Side-chain replacements in a minibinder against a Methylophaga globin

A phenylalanine on one of the target's helices stands out at this site, met by both the first and third helices of the starting binder. The target is a protozoan/cyanobacterial globin family protein from Methylophaga, and the binder is a 94-residue miniprotein. All structures and changes in binding here are computed predictions, not laboratory measurements.

Target sequence: MQQTANQHRVSFYEQIGGAEGVNKLVNTFCDLLETTEEGKPVFLLHLRGHGMAHARVEQFNFFTGFLGGPRLYAEKWGHSNVREIHAHVEIDEIASQAWLTCMSMAMDKLAYSPTLKQQLMQNFTDMAGLLQQQSQQA

Starting binder: QSDALAEAREQFAEFFRAEIADELRARARRTRSRRLRRAFREQLAAVREMTPQELTALFALLQGFVDFGLEPPPDLSDEEFVRMVSDFIEERRQ

In silico complex, binder last:
Amino acid sequence: MQQTANQHRVSFYEQIGGAEGVNKLVNTFCDLLETTEEGKPVFLLHLRGHGMAHARVEQFNFFTGFLGGPRLYAEKWGHSNVREIHAHVEIDEIASQAWLTCMSMAMDKLAYSPTLKQQLMQNFTDMAGLLQQQSQQA
Amino acid sequence: QSDALAEAREQFAEFFRAEIADELRARARRTRSRRLRRAFREQLAAVREMTPQELTALFALLQGFVDFGLEPPPDLSDEEFVRMVSDFIEERRQ
């Protein structure tokens, strides 16, 4: 329907510099997970899971779509391969807060404006809270 | 400016609504199941009324980002997709 046309505004993906900007954000964030006490709860989860190389790929793919970059479903995760099915993974509040804290620190290190940072962190915080509630009710 | 923050929140929400709706429409067109097609269309109606917070959470859920990237994202069948969205909607009504 034309009335609900998806008018292209300058996406947050474009505002932070497209793929290169997402790459900087993700690597800065993941470096903080690996090197800070604040990041330790999330870092340890990744060490017990698929490792940080996997985490960097997943974060890049997620942020690209979340910020308004290339469409997720059209890319099919950059491949059409079969995946292993895993049981639910529970993320507790400590890990969720560590994730948000390190993301905030990453934006500071990259000198995001206070307005841009607030806009992005608002949505990450909303996402984390709702996803955690659903994990608990599983 | 506070207007800019509110507009950004709306921009996120409308992007997520469009992406979810596009996927629901695509699955509704492809399925040969009358039951699934009806379910997808009912879910389209529900998505139209979702809040920005609901859209953000549903988008992340459908991307498999429920564990902040600990596990690879799932490749959902139409049946799994319908169930995931339906469960989300029912939990929000609680």

Each mutant is built on, and compared with, the working design, meaning the best so far.

1. Do p.Gln53Glu and p.Glu71Gly together reduce the binder's hold on the target? Result: No, the predicted hold is about the same, and neither is kept. In helix 3, binder Gln53 only grazes target Asp126 and Leu130, and glutamate finds no lasting partner. Binder loop residue Glu71 gives up hydrogen bonds to target His50 and His86, which suggests that these bonds contribute little.

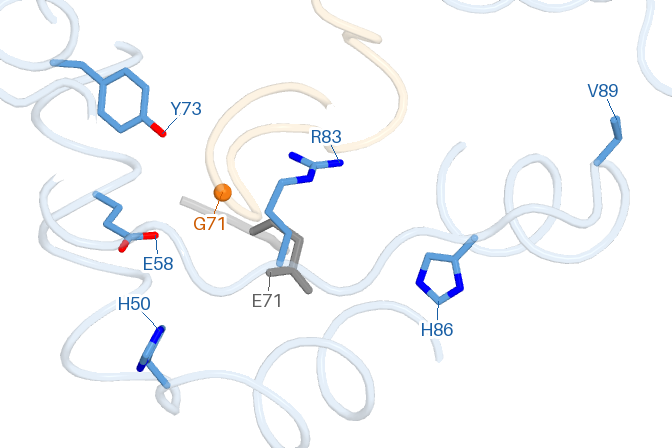
Close-up of p.Glu71Gly, with the old side chain gray, the new residue orange and target residues, including His50 and His86, blue. The close-ups each come from a single predicted structure, whose polar contacts are dashed; the text goes by what most predictions agree on, which may be fewer bonds.

2. Is p.Thr56Lys a help, a hindrance or neither for binding? Result: A large predicted help, and this mutant becomes the working design. In helix 3, binder Thr56 rests against target Phe66 and Met127. Lysine lies along target Asp126, Met127 and Leu130, forming a salt bridge to Asp126 and a hydrogen bond to Asn123. The pose shifts, and binder Arg9 loses its own bridge to that aspartate. A long hydrocarbon stem with a charged tip probably suits this partly greasy, partly acidic patch.

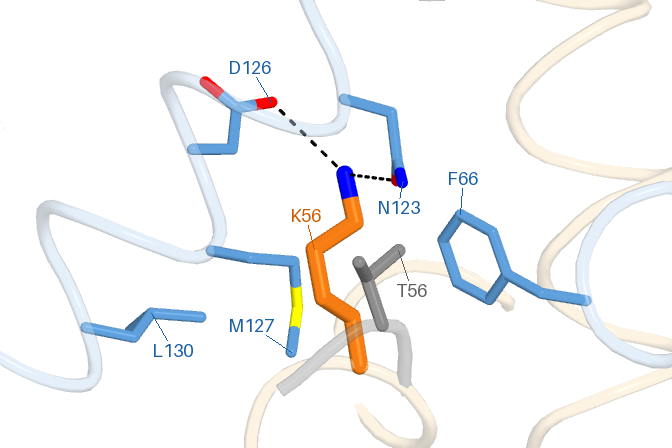
The p.Thr56Lys replacement with target Phe66, Asn123, Asp126, Met127 and Leu130.

3. What do p.Ala18Leu and p.Glu19Met do to complex formation? Result: It is predicted to be strongly disfavoured, and the pair is dropped. In helix 1, binder Ala18 brushes target Arg71, while binder Glu19 forms a salt bridge with it. Methionine cannot supply that charge, but the mutant has no reliably modelled position on the target, and the two effects cannot be separated.

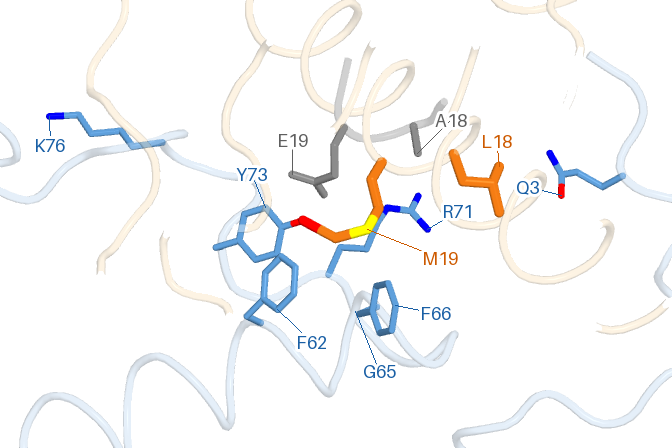
The p.Ala18Leu and p.Glu19Met replacements, with target residues including Arg71, Tyr73 and Lys76.

4. What is the binding consequence of p.Phe16Asn with p.Leu70Asn? Result: Predicted binding is greatly reduced, so the working design stands. Binder position 16, in helix 1, loses its contact with target Phe66. Binder loop residue Leu70 meets target Leu45, His46 and Ile91, whereas asparagine keeps only Leu45, and the pose moves. Small polar amides are probably poor substitutes for this hydrophobic packing.

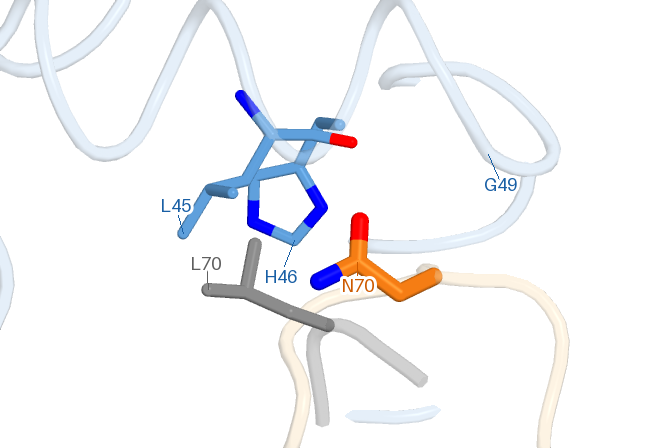
The p.Leu70Asn replacement near target Leu45, His46 and Gly49, with the old binder laid onto the new pose.

5. Is p.Glu19Gln better, worse or the same as the working design for binding? Result: Far worse in the prediction, and it is not kept. The salt bridge from binder Glu19 to target Arg71 gives way to glancing contact with Arg71 and Ala74. The binder shifts, and its Phe15 also leaves that arginine. Because glutamine has nearly the shape of glutamate, the negative charge appears to be what matters.

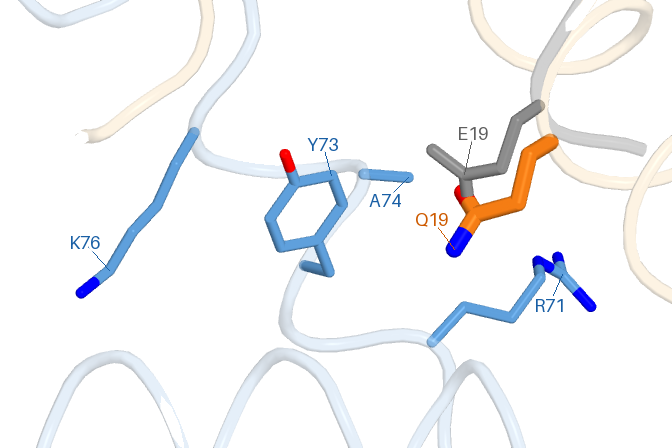
The p.Glu19Gln replacement with target Arg71, Tyr73, Ala74 and Lys76.

6. Does p.Ala57Glu reduce the binder's hold? Result: No, the modelled hold is essentially unaffected, and alanine stays. In helix 3, binder Ala57 skims target Leu130, while glutamate settles against it and adds a backbone hydrogen bond with target Gln134. Binder Lys56 meanwhile loses its hydrogen bond to target Asn123, so gains and losses may cancel.

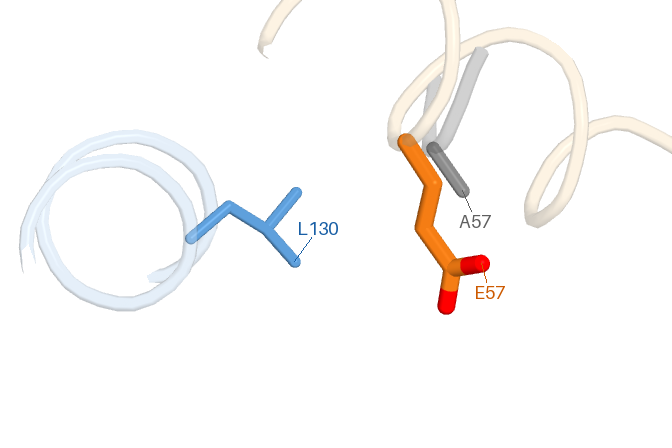
The p.Ala57Glu replacement beside target Leu130.

7. What is the verdict on p.Leu61Arg: help, hindrance or neither? Result: A large hindrance to predicted binding, and it is set aside. Either side chain at this helix 3 position scarcely reaches target Gln134, so the local contacts do not explain the drop. The pose does change, with binder Phe15 and Glu19 losing their packing against target Arg71, which hints at an indirect effect.

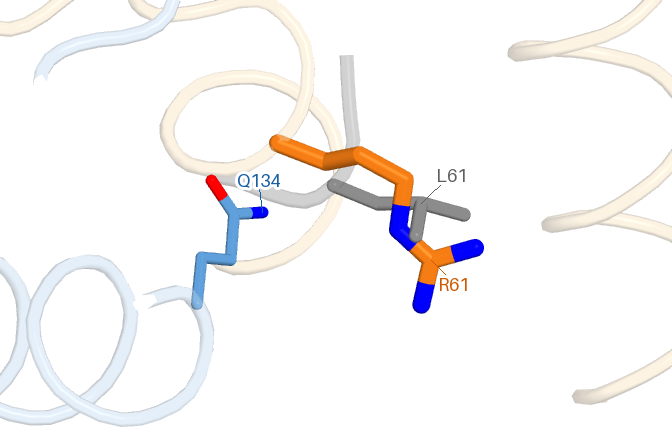
The p.Leu61Arg replacement beside target Gln134.

8. How does p.Val66Ala affect complex formation? Result: It is predicted to be strongly disfavoured, and valine stays. Binder Val66, in helix 4, has no persistent target contact, yet the alanine mutant cannot be placed with confidence. The contacts offer no explanation, though valine may support the binder's own fold.

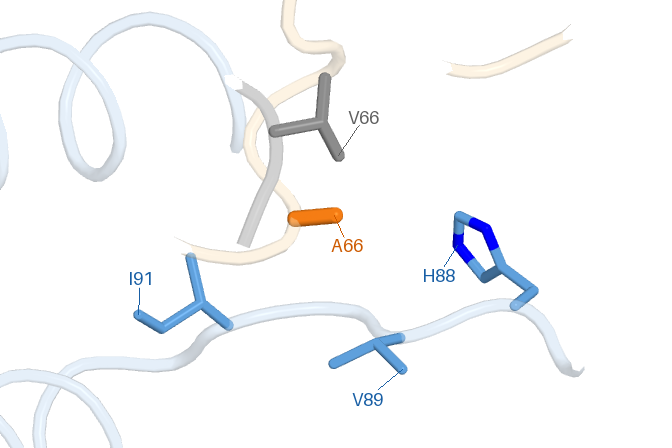
The p.Val66Ala replacement with target His88, Val89 and Ile91.

9. What does p.Ala8Tyr mean for binding? Result: Greatly reduced binding is predicted, and the replacement is discarded. In helix 1, binder Ala8 nestles against target Phe12 and Gln119. With tyrosine, no dependable arrangement of the complex emerges. A plausible reading is that an aromatic ring is too large for a space suited to a methyl group.

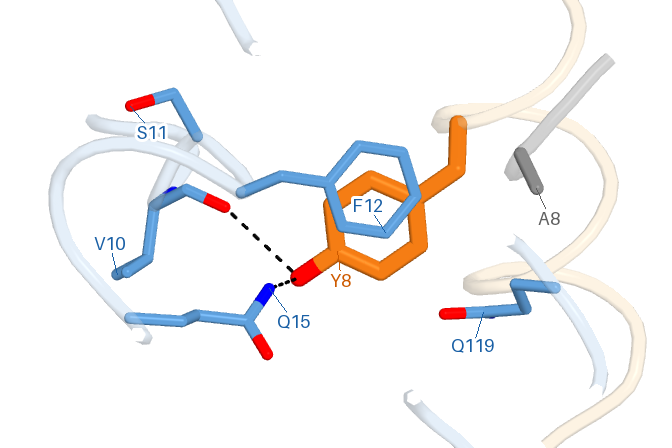
The p.Ala8Tyr replacement, with target residues including Phe12, Gln15 and Gln119.

10. Does p.Leu70Lys bind better, worse or the same as the working design? Result: Worse, as modelled, so leucine stays. The binder's loop leucine touches target Leu45, His46 and Ile91, but lysine holds no stable contact. The pose shifts, moving binder Phe12 away from target Phe12 and Leu120 toward Asp126 and Met127. Like the earlier asparagine mutant, this is consistent with a hydrophobic preference at position 70.

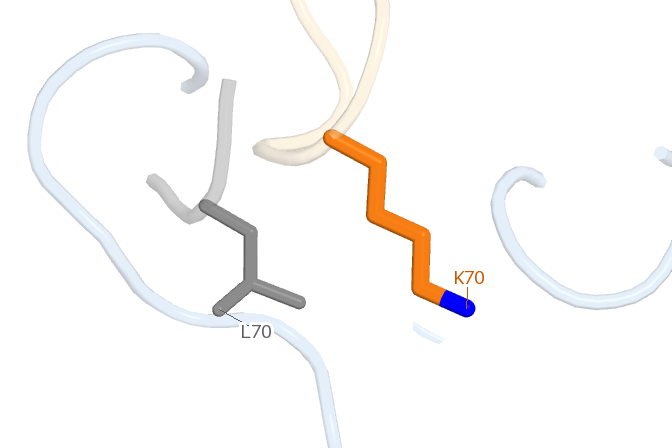
The p.Leu70Lys replacement, with the old binder laid onto the new pose and no target residue close enough to draw.

11. Do p.Asp67Phe and p.Glu71Gly together reduce the binder's hold? Result: No, the predicted hold becomes firmer, and both enter the working design. In helix 4, binder Asp67 has no steady partner, whereas phenylalanine fits against target Phe62, Phe66, Phe124 and Met127, with a backbone hydrogen bond to Gln59. Binder position 71 loses only faint contact with target Ala87 and Val89. Burying a ring in that hydrophobic cluster is a likely benefit, although neither replacement is tested alone.

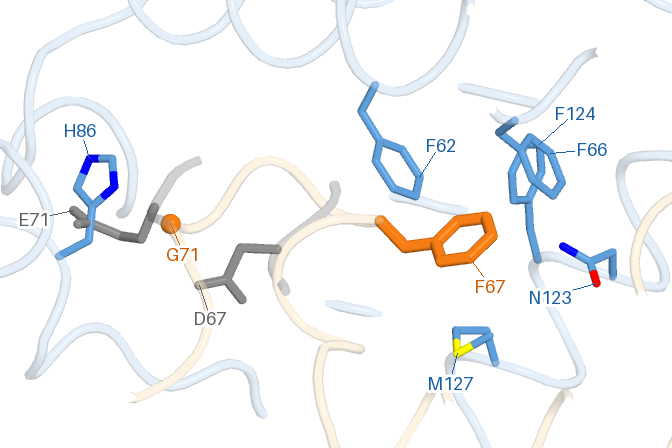
The p.Asp67Phe and p.Glu71Gly replacements with target Phe62, Phe66, His86, Phe124 and Met127, the old binder laid onto the new pose.

12. Are p.Phe59Ile and p.Leu62Met a help, a hindrance or neither? Result: A hindrance to predicted binding, and neither is carried forward. In helix 3, binder position 59 trades target Phe62 for Met127, and binder position 62 lets go of target Trp77. The salt bridge from binder Glu19 to target Lys76 also disappears. Poorer packing against the target's aromatic rings may be responsible, through either replacement or both.

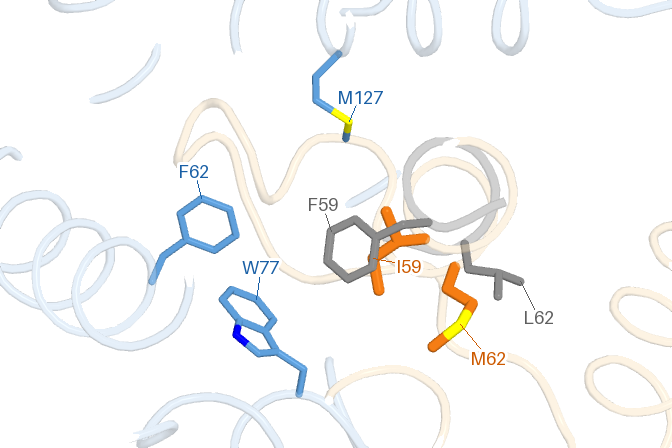
The p.Phe59Ile and p.Leu62Met replacements with target Phe62, Trp77 and Met127.

13. What happens to complex formation with p.Gln11Leu and p.Ala60His? Result: It is predicted to be strongly disfavoured, and the pair is dropped. In helix 1, binder Leu11 keeps target Phe12 and adds Arg9. In helix 3, binder His60 keeps target Met127 and Leu130, adding Leu131 and a hydrogen bond to Gln134. These gains do not explain the outcome. The extra bulk may disturb neighbours, since binder Phe65 leaves target Ile91 and binder Phe67 leaves target Phe62.

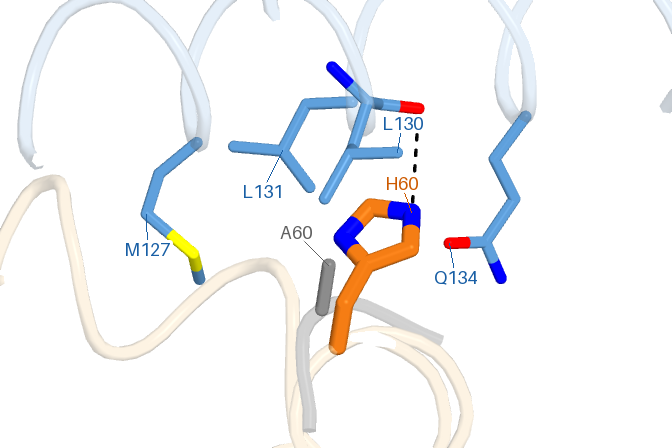
The p.Ala60His replacement with target Met127, Leu130, Leu131 and Gln134.

14. What is the binding consequence of p.Gln63Phe with p.Phe65Tyr? Result: Predicted binding is about unaltered, and the working design stands. Binder loop position 63 loses its hydrogen bond to the backbone of target Lys76 but stays against Trp77. In helix 4, binder Tyr65 only grazes target Ile91, where phenylalanine packs. A new contact between binder Val66 and target Trp77 may offset some of the loss.

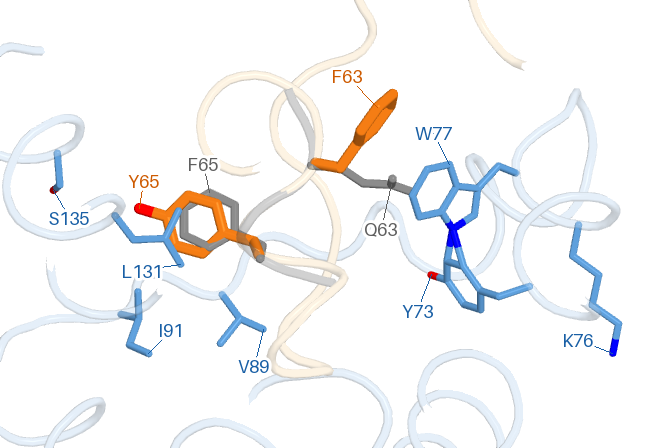
The p.Gln63Phe and p.Phe65Tyr replacements, with target residues including Lys76, Trp77 and Ile91.

15. Is p.Ala8Ile better, worse or the same for binding? Result: Far worse by computation, so alanine stays. Binder Ile8 still touches target Phe12 and Gln119, but binder Ala4 loses its packing and backbone hydrogen bond with target Gln119, and binder Leu5 leaves target Gln118. The branched side chain seems to prop the start of helix 1 away from the target.

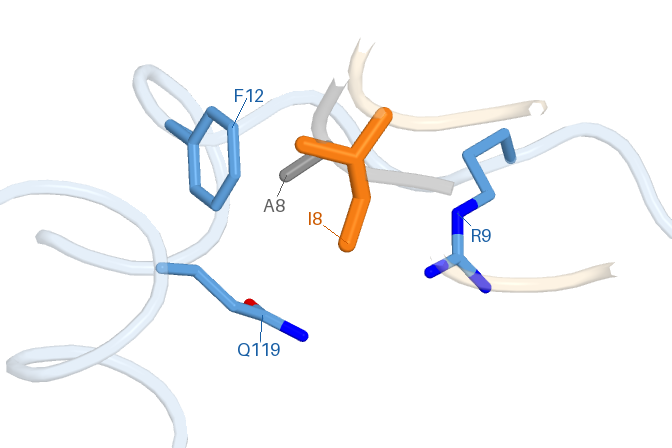
The p.Ala8Ile replacement with target Arg9, Phe12 and Gln119.

16. Do p.Ala4Lys and p.Ala8Phe together reduce the binder's hold? Result: Yes, the predicted hold is greatly reduced, and neither is kept. Binder Phe8 retains target Phe12 and Gln119, but binder Lys4 loses alanine's contacts with Gln119, and binder Leu5 parts from target Gln118 and Gln122. Lysine may share the blame, yet crowding would fit all three larger residues tried at position 8.

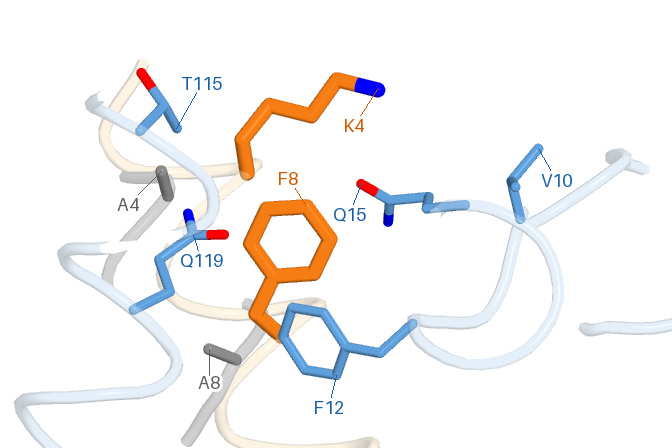
The p.Ala4Lys and p.Ala8Phe replacements, with target residues including Phe12, Thr115 and Gln119.

17. What is the verdict on p.Phe16Arg with p.Phe68Leu: help, hindrance or neither? Result: A hindrance to predicted binding, and the pair is set aside. Binder position 16 exchanges packing against target Phe66 and Met127 for a hydrogen bond to Asn123, while binder Lys56 loses its bond to that asparagine. In helix 4, binder Leu68 keeps target Ile91, Trp99 and Leu131 but misses Met127 and Ala128. Both replacements thin the hydrophobic contact, so either could contribute.

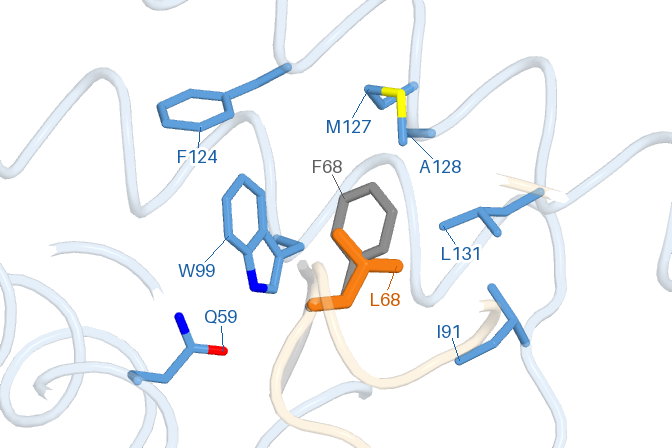
The p.Phe68Leu replacement, with target residues including Ile91, Trp99, Met127, Ala128 and Leu131.

The best design overall is mutant 11, carrying p.Thr56Lys, p.Asp67Phe and p.Glu71Gly. Its predicted binding is far better than that of the starting binder, and its interface is modelled with confidence.

Final binder: QSDALAEAREQFAEFFRAEIADELRARARRTRSRRLRRAFREQLAAVREMTPQELKALFALLQGFVFFGLGPPPDLSDEEFVRMVSDFIEERRQ

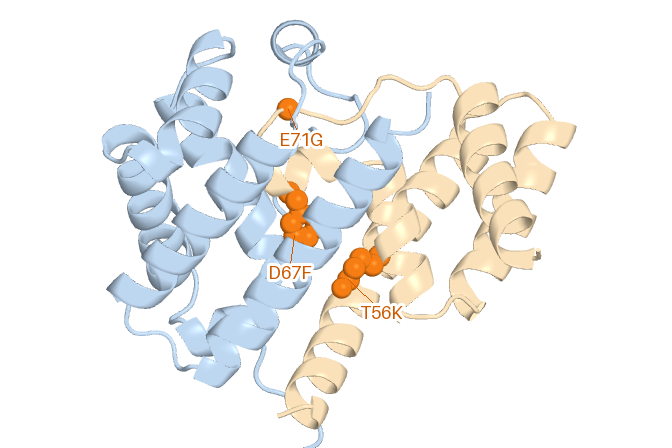
The whole final complex, with the target pale blue, the binder pale orange and the side chains that differ from the start as orange spheres.

What does this target want from a binder? The predictions favour a hydrophobic centre, with binder Phe12, Phe15, Phe16, Phe59 and Phe67 gathered around target Phe62 and Phe66, binder Phe68 against target Trp99 and Met127, and binder Leu70 on target Leu45 and Ile91. The case for the individual rings rests on modelled contacts and paired replacements. Single replacements support matched charges around that centre: a binder lysine at 56 for target Asp126, and a binder glutamate at 19 for target Arg71.

The predictions also favour a small alanine at binder position 8, and possibly at 4 and 60, along with keeping binder Leu61 and Val66 for less evident reasons. They disfavour bulk at position 8, loss of the charge at 19, and polar or charged side chains at 70 and probably 16.